How do you grip a surface where acidic and basic side chains crowd around a few hydrophobic patches? That is the problem at this site on a bacterial dinitrogenase iron-molybdenum cofactor biosynthesis domain-containing protein. It spans strands, loops and a helix, and any polar group a binder covers needs a partner to replace the water it loses.

Target: MRIAVVSSDKKVVNERFGTAKRFLIYEQTGNGLQFVGERASEPLIVEFFDRDMCEWIADIIQDCQKVYMTTICKAAERAIASRGITPVIYQGPIDQITL

Starting nanobody: QVQLQESGGGLVQAGGSLRLSCTASGRILSIRAMGWFRQAPGKEREFVATVFLLDGSTDYADSVKGRFTISRDNAKNTVYLQMNSLKPEDTAVYYCAATHGIEGREPRQYQYWGQGTQVTVSS

Co-folded model of the target and the binder:
């Protein structure tokens, strides 16, 4: 299982889905959650023609099963749901996330 | 959805050169880096080179640094791997990969993969 986490400091889940500048990606292993990498969620200038920000952001994490954030708007929830991604409303330490 | 298509593989003598191409199609506007990996028979897929699309910076495996050059053509959504001074140990299937991430040295950091192109370097 692969999850995305919205965090401004890489320690706690403390940001809304729609304002996140990055996703931290973790993978479930036999030894718990292992950090995979960071993905930037800020728009690229050359992407002016990708006008649906929720769809664009959802593509960034399309390989994840769950995403952890403090809030998520209805449009973003629909975009990630269409990709099979489950939003989990959460505020707290990343290392206390249980799957 | 992103599709990657490699081309340019083949048979080449040691010391020769070859240029690989990879064209990306689909929902590519959020891709942050594209790179090349290779896999020899019986070995794990290993990192070769990555180009980061925002600033154009590049990263290379030590074994290819100075011999291989990764570059891109944004107008064609294509990256190239120019391979010079080829050695028999460069023989492998070469895979193009793409990621939304800001790291690019590990295969698990890439979400999209091509089907591979064979490169064979004869002695």

All structures and binding changes here come from computational prediction rather than measurement. Numbering is sequential along each chain, not an antibody scheme. Mutations are always in the binder, and each variant is made from the current lead, initially the starting nanobody.

## L54K+G101A

Leu54 in CDR2 has no stable target contact, and Gly101 in CDR3 only grazes the target's Glu38 and Arg39. One would expect L54K+G101A to bind about as tightly as the current lead, which stays. Lys54 rests against the target's Leu44, while Ala101 adds no contact. Both mutations could be neutral, or they could cancel.

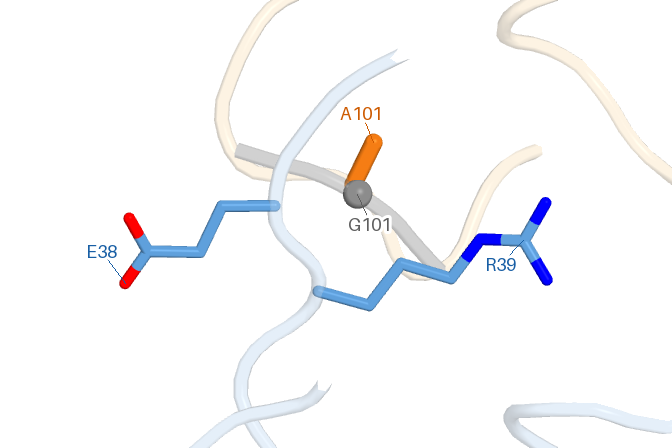
G101A beside the target's Glu38 and Arg39, with the old side chain gray, the new one orange and target residues blue. Each close-up shows one of several predicted models, with close polar atoms joined by dashes; the text follows the consensus of the predictions, so the two can differ.

## G101A

Now Gly101, at the edge of the target's Glu38 and Arg39, changes alone. The predicted interface is worse than the current lead's. Contacts look the same and don't explain this, though the loop may need glycine's backbone freedom. By inference, Lys54 offsets this cost in the previous variant.

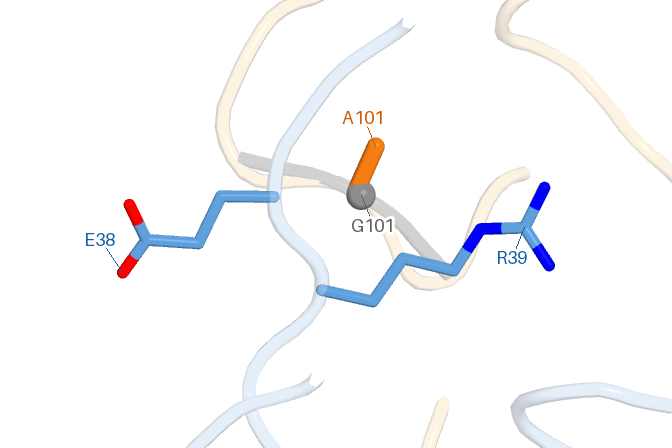
G101A with the target's Glu38 and Arg39.

## L29V+Q111F

Leu29 in CDR1 brushes the target's Trp56, and Gln111 in CDR3 lies against the target's Arg39. Carrying L29V+Q111F, the binder is predicted to be severely impaired, with no reliable binding mode. A bulky ring may suit this polar spot poorly, but either mutation could be responsible.

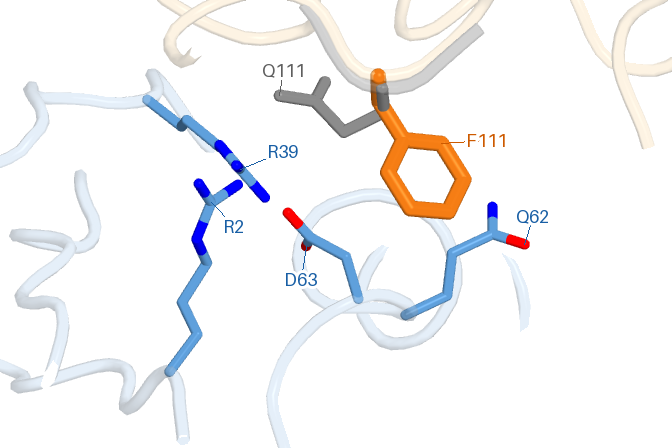
Q111F with the target's Arg2, Arg39, Gln62 and Asp63.

## I102L

Ile102 in CDR3 leans on the target's Glu38, and their backbones share a hydrogen bond. Should I102L be made, recognition is predicted to continue essentially unaltered, so Ile102 stays. Leucine keeps both contacts, plausibly because it is similar in size and the bond needs only main-chain atoms.

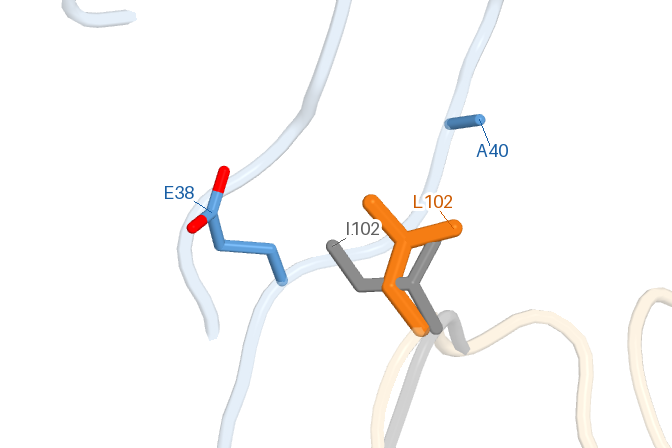
I102L with the target's Glu38 and Ala40.

## R32D

Arg32 in CDR1 touches the target's Ala40 and hydrogen-bonds to the backbone of its Glu42. Carrying R32D, the binder forms a far weaker predicted interaction than the current lead and cannot be placed with confidence. Aspartate is short, cannot donate that bond and probably brings unwelcome negative charge near an acidic stretch.

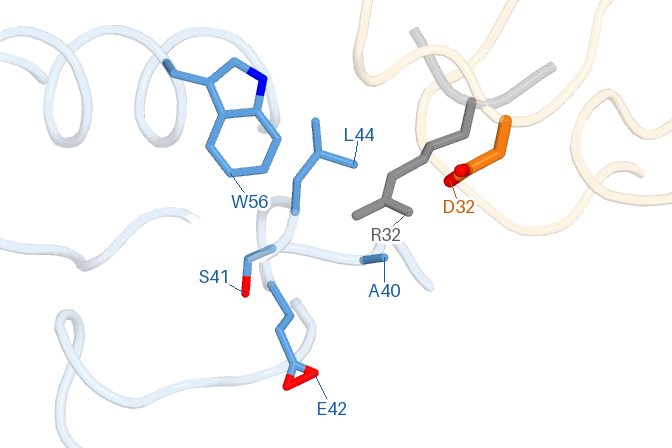
R32D with the target's Ala40, Glu42, Leu44 and Trp56.

## R27Y+L29S

In CDR1, Arg27 forms a salt bridge with the target's Asp59 but also sits near its like-charged Arg83. Leu29 makes only glancing contact with the target's Trp56. One would expect R27Y+L29S to bind more tightly, and it becomes the current lead.

Tyr27 lies against the target's Asp50 and Arg51. Ser29 hydrogen-bonds to that same Asp50 through both backbone and side chain, and also to the target's Trp56. This network, with relief of the repulsion, probably outweighs the lost salt bridge, though the credit cannot be split between the mutations.

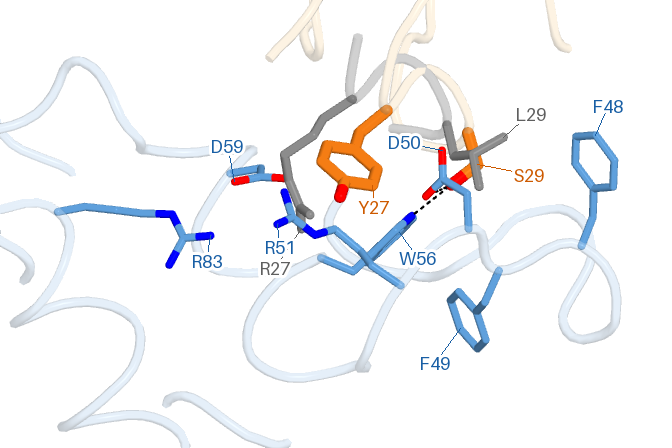
R27Y+L29S with the target's Asp50, Arg51, Trp56, Asp59 and Arg83.

## R32Y

In the current lead, Arg32 contacts the target's Ala40, Leu44 and Glu42 backbone. The modelled interface for R32Y is worse. Tyrosine keeps all these contacts, but the binder's His100 loses its hydrogen bond to the target's Asp59 backbone. Together with R32D, this suggests that arginine's charge or flexible reach matters.

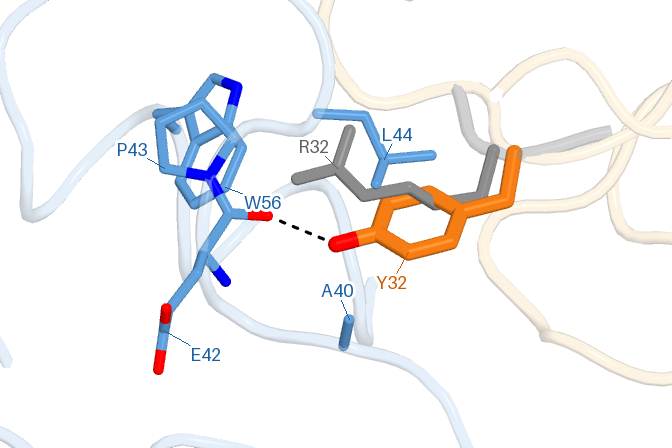
R32Y with the target's Ala40, Glu42, Leu44 and Trp56.

## H100D

His100 in CDR3 nestles among the target's Arg39, Asp59 and Ile60, hydrogen-bonding to the Asp59 backbone. With H100D, predicted binding is greatly impaired and no credible pose emerges. A carboxylate loses the ring's packing and hydrogen-bond donor, and may be repelled by the target's Asp59.

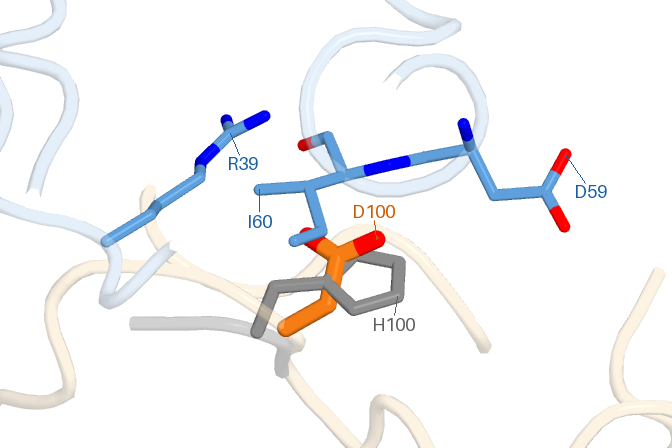
H100D laid onto the earlier design's pose, with the target's Arg39, Asp59 and Ile60.

## S30N

Ser30 in CDR1 sits against Trp56 and Ile60 on the target's helix. Should S30N be made, recognition is expected to improve, and this becomes the current lead. Asn30 keeps both contacts and adds a hydrogen bond to the target's Trp56 backbone, which its longer amide side chain presumably reaches more easily.

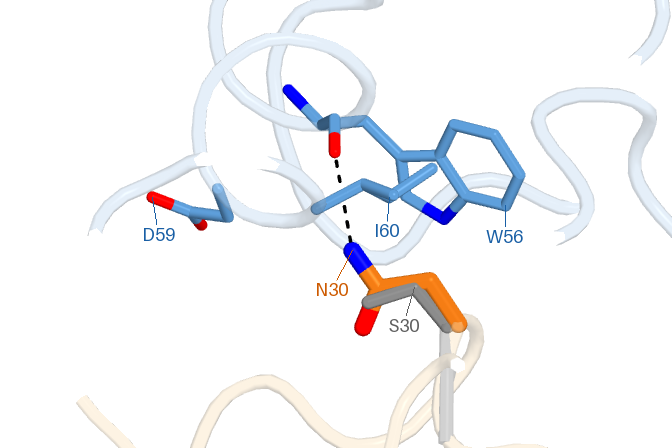
S30N with the target's Trp56, Asp59 and Ile60.

## L54R

Leu54 now just skims the target's Leu44. Carrying L54R, the binder forms a stronger predicted interaction, making this the current lead. Arg54 has no persistent target contact, so contacts don't explain the gain. Longer-range attraction to the target's acidic residues is possible, and would fit the apparent benefit of lysine here.

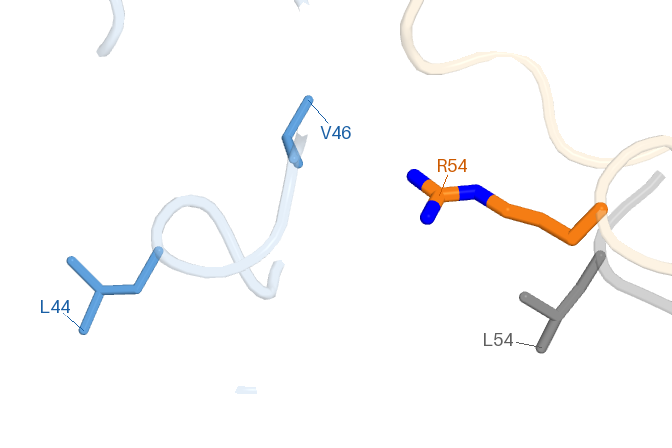
L54R with the target's Leu44 and Val46.

## I28V

Ile28 in CDR1 hydrogen-bonds through its backbone to the target's Asp50. One would expect I28V to bind about as tightly as the current lead, which is retained. Valine keeps the bond, suggesting that isoleucine's extra carbon contributes little.

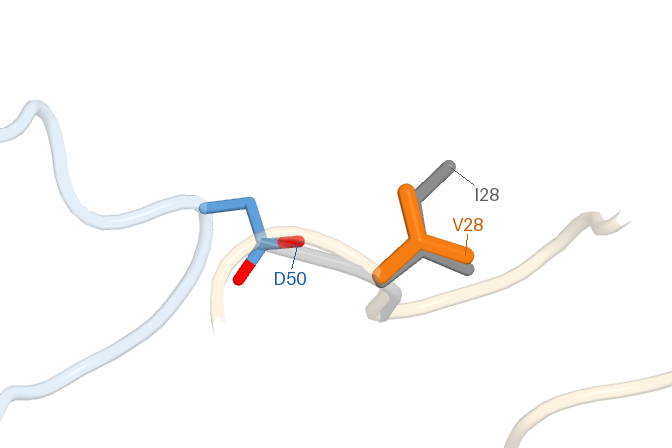
I28V with the target's Asp50.

## G26D+Y27D

Gly26 in CDR1 is only marginally in contact with the target's Asp50, while Tyr27 rests on its Asp50 and Arg51. The computed interface for G26D+Y27D is worse than the current lead's. Asp26 finds no lasting partner, and Asp27 forms a salt bridge with the target's Arg51. However, the binder's Ile28 and Ser29 lose their hydrogen bonds to the target's Asp50. The added acids probably repel that carboxylate, costing more than the bridge returns.

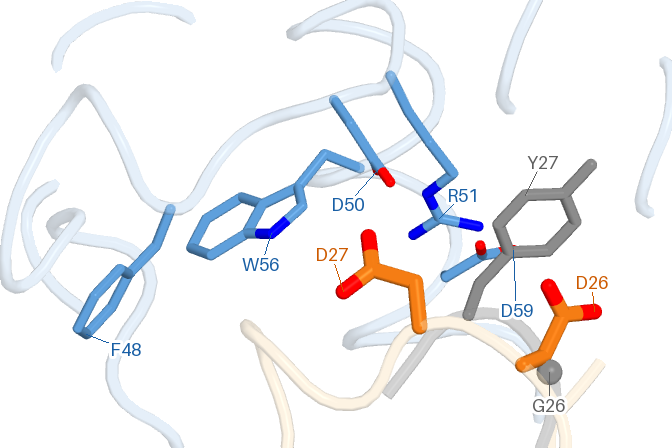
G26D+Y27D with the target's Asp50, Arg51, Trp56 and Asp59.

## H100W

His100, bonded to the target's Asp59 backbone and flanked by its Arg39 and Ile60, becomes tryptophan. Predicted binding is badly impaired relative to the current lead, and the pose is uncertain. Tryptophan is also an aromatic donor, but is probably too large to use the same geometry.

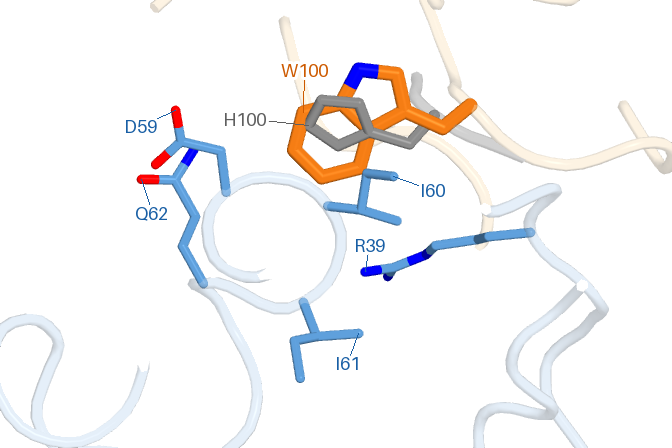
H100W with the target's Arg39, Asp59, Ile60 and Gln62.

## Y27S+R54V

Tyr27 covers the target's Asp50 and Arg51, whereas Arg54 has no fixed partner. Should Y27S+R54V be made, recognition is predicted to deteriorate sharply, leaving no dependable pose. Losing the ring's packing, the positive charge or both could account for it.

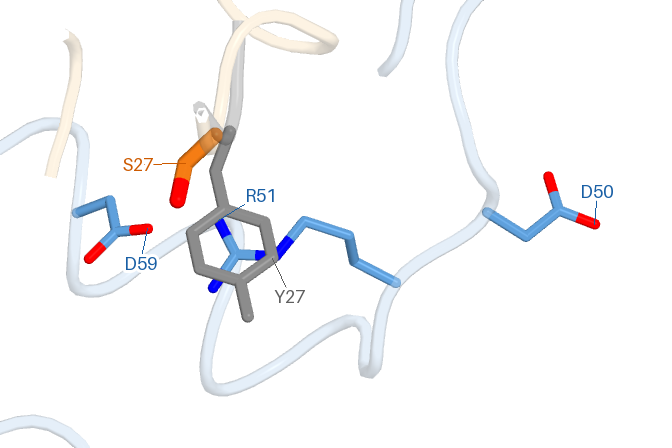
Y27S with the target's Asp50, Arg51 and Asp59.

## H100K

Lysine now replaces His100 in its niche among the target's Arg39, Asp59 and Ile60. The modelled interaction is far weaker than the current lead's, with no convincing placement. Lysine lacks the flat ring and may be repelled by the target's Arg39. With aspartate and tryptophan also disfavored, histidine's particular size and bonding geometry seem to matter.

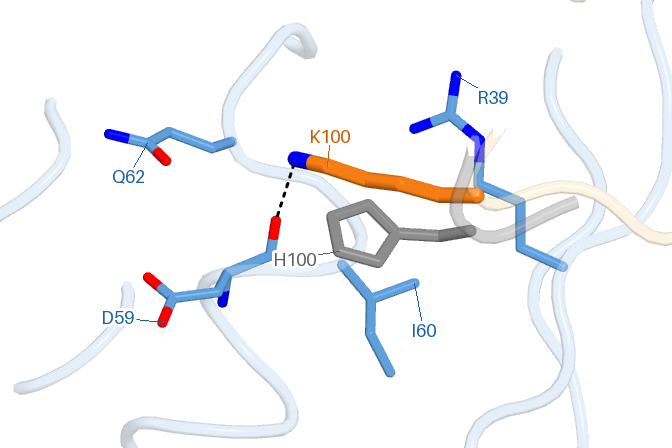
H100K with the target's Arg39, Asp59, Ile60 and Gln62.

## Q109L

Gln109 in CDR3 hydrogen-bonds to the target's Val36 backbone. One would expect Q109L to bind much more weakly than the current lead. Leu109 touches the target's Val36 and Gly37 and bonds through its backbone to Arg39 there, but cannot make glutamine's side-chain bond.

The binder appears to shift. Arg32, Arg54 and His100 gain contacts with the target's Glu42, Leu44 and Ala40 respectively, while Asn30 leaves the target's Ile60 and His100 leaves its Asp59. The new contacts apparently cannot replace that hold on the helix.

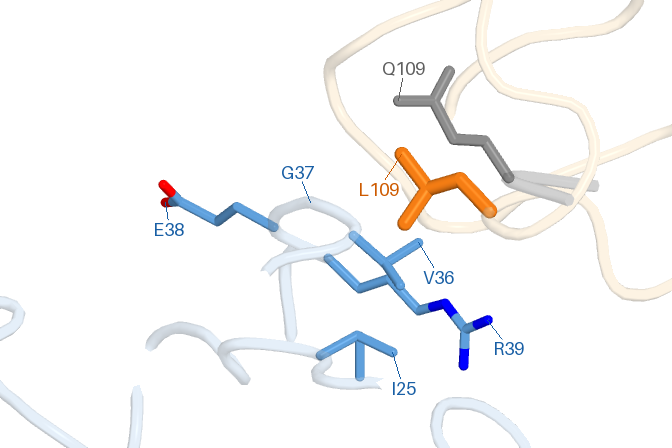
Q109L with the target's Val36, Gly37, Glu38 and Arg39.

## S29N

Ser29 hydrogen-bonds to the target's Asp50 and Trp56. The predicted interface for S29N is about equal to the current lead's, so serine stays. Asn29 keeps the backbone bond to the target's Asp50 and trades serine's side-chain bonds for one to the target's Phe48 backbone. The binder's Arg32 and Arg54 also pick up contacts, and the exchanges seem to balance.

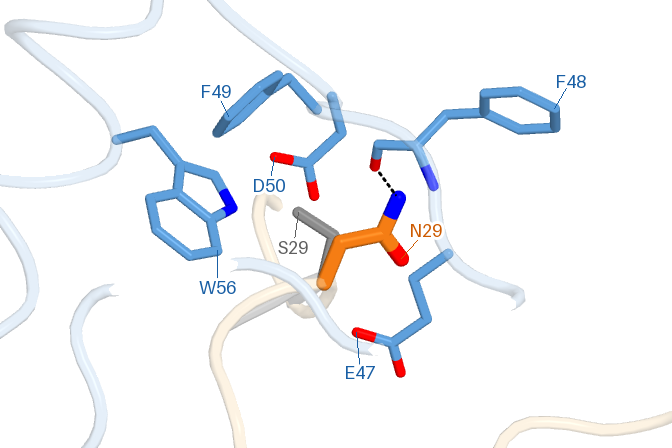
S29N with the target's Phe48, Asp50 and Trp56.

## G101P+R108N

Gly101 lightly touches the target's Glu38 and Arg39. Arg108, also in CDR3, forms a salt bridge with the target's Glu27, hydrogen-bonds to its Gln34 and Arg2, and lies along its Val36. Carrying G101P+R108N, the binder is predicted to be greatly impaired, and its position is unresolved. Proline may distort a loop where even alanine is costly, and asparagine lacks arginine's reach and charge. Their effects cannot be separated.

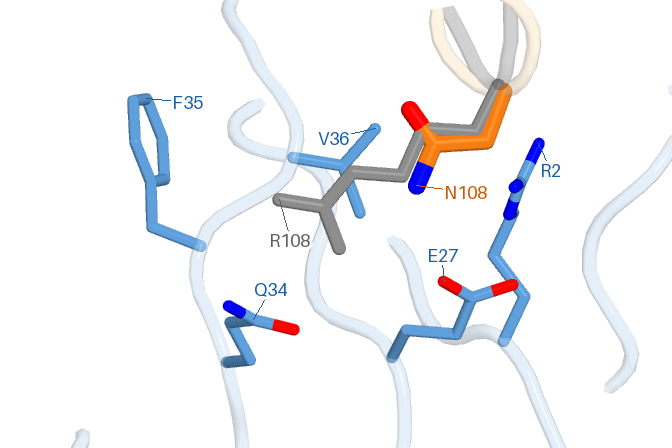
R108N laid onto the earlier design's pose, with the target's Arg2, Glu27, Gln34 and Val36.

## What this target wants

The best design overall carries R27Y+L29S+S30N+L54R. It has a confidently modelled interface and far better predicted binding than the start.

Final nanobody: QVQLQESGGGLVQAGGSLRLSCTASGYISNIRAMGWFRQAPGKEREFVATVFLRDGSTDYADSVKGRFTISRDNAKNTVYLQMNSLKPEDTAVYYCAATHGIEGREPRQYQYWGQGTQVTVSS

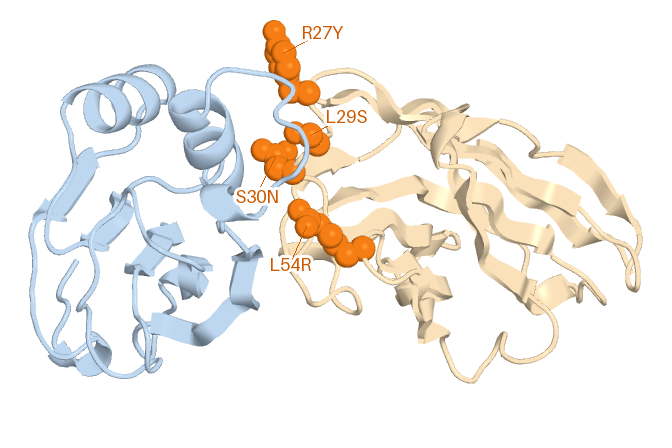
The final complex, with the target pale blue, the binder pale orange and side chains that differ from the start as orange spheres.

In CDR1, the predictions favor Tyr27 against the target's Asp50 and Arg51, backbone bonds from positions 28 and 29 to that Asp50, serine or asparagine at 29, and Asn30 on the target's helix. In CDR3, they favor His100 against the same helix, glycine at 101 and Gln109 bonding to the target's Val36 backbone. Arg108, Glu103 and Gln111 also contact the target's strands, although none is tested alone.

Similar aliphatic side chains are tolerated at 28 and 102, where the backbone does the bonding. Arginine is favored at 32 and 54, even though neither holds a steady contact in the final model.

The predictions argue against acids at 32 or near the target's Asp50, against charged or oversized replacements for His100, and against trading Gln109's hydrogen bond for hydrophobic packing.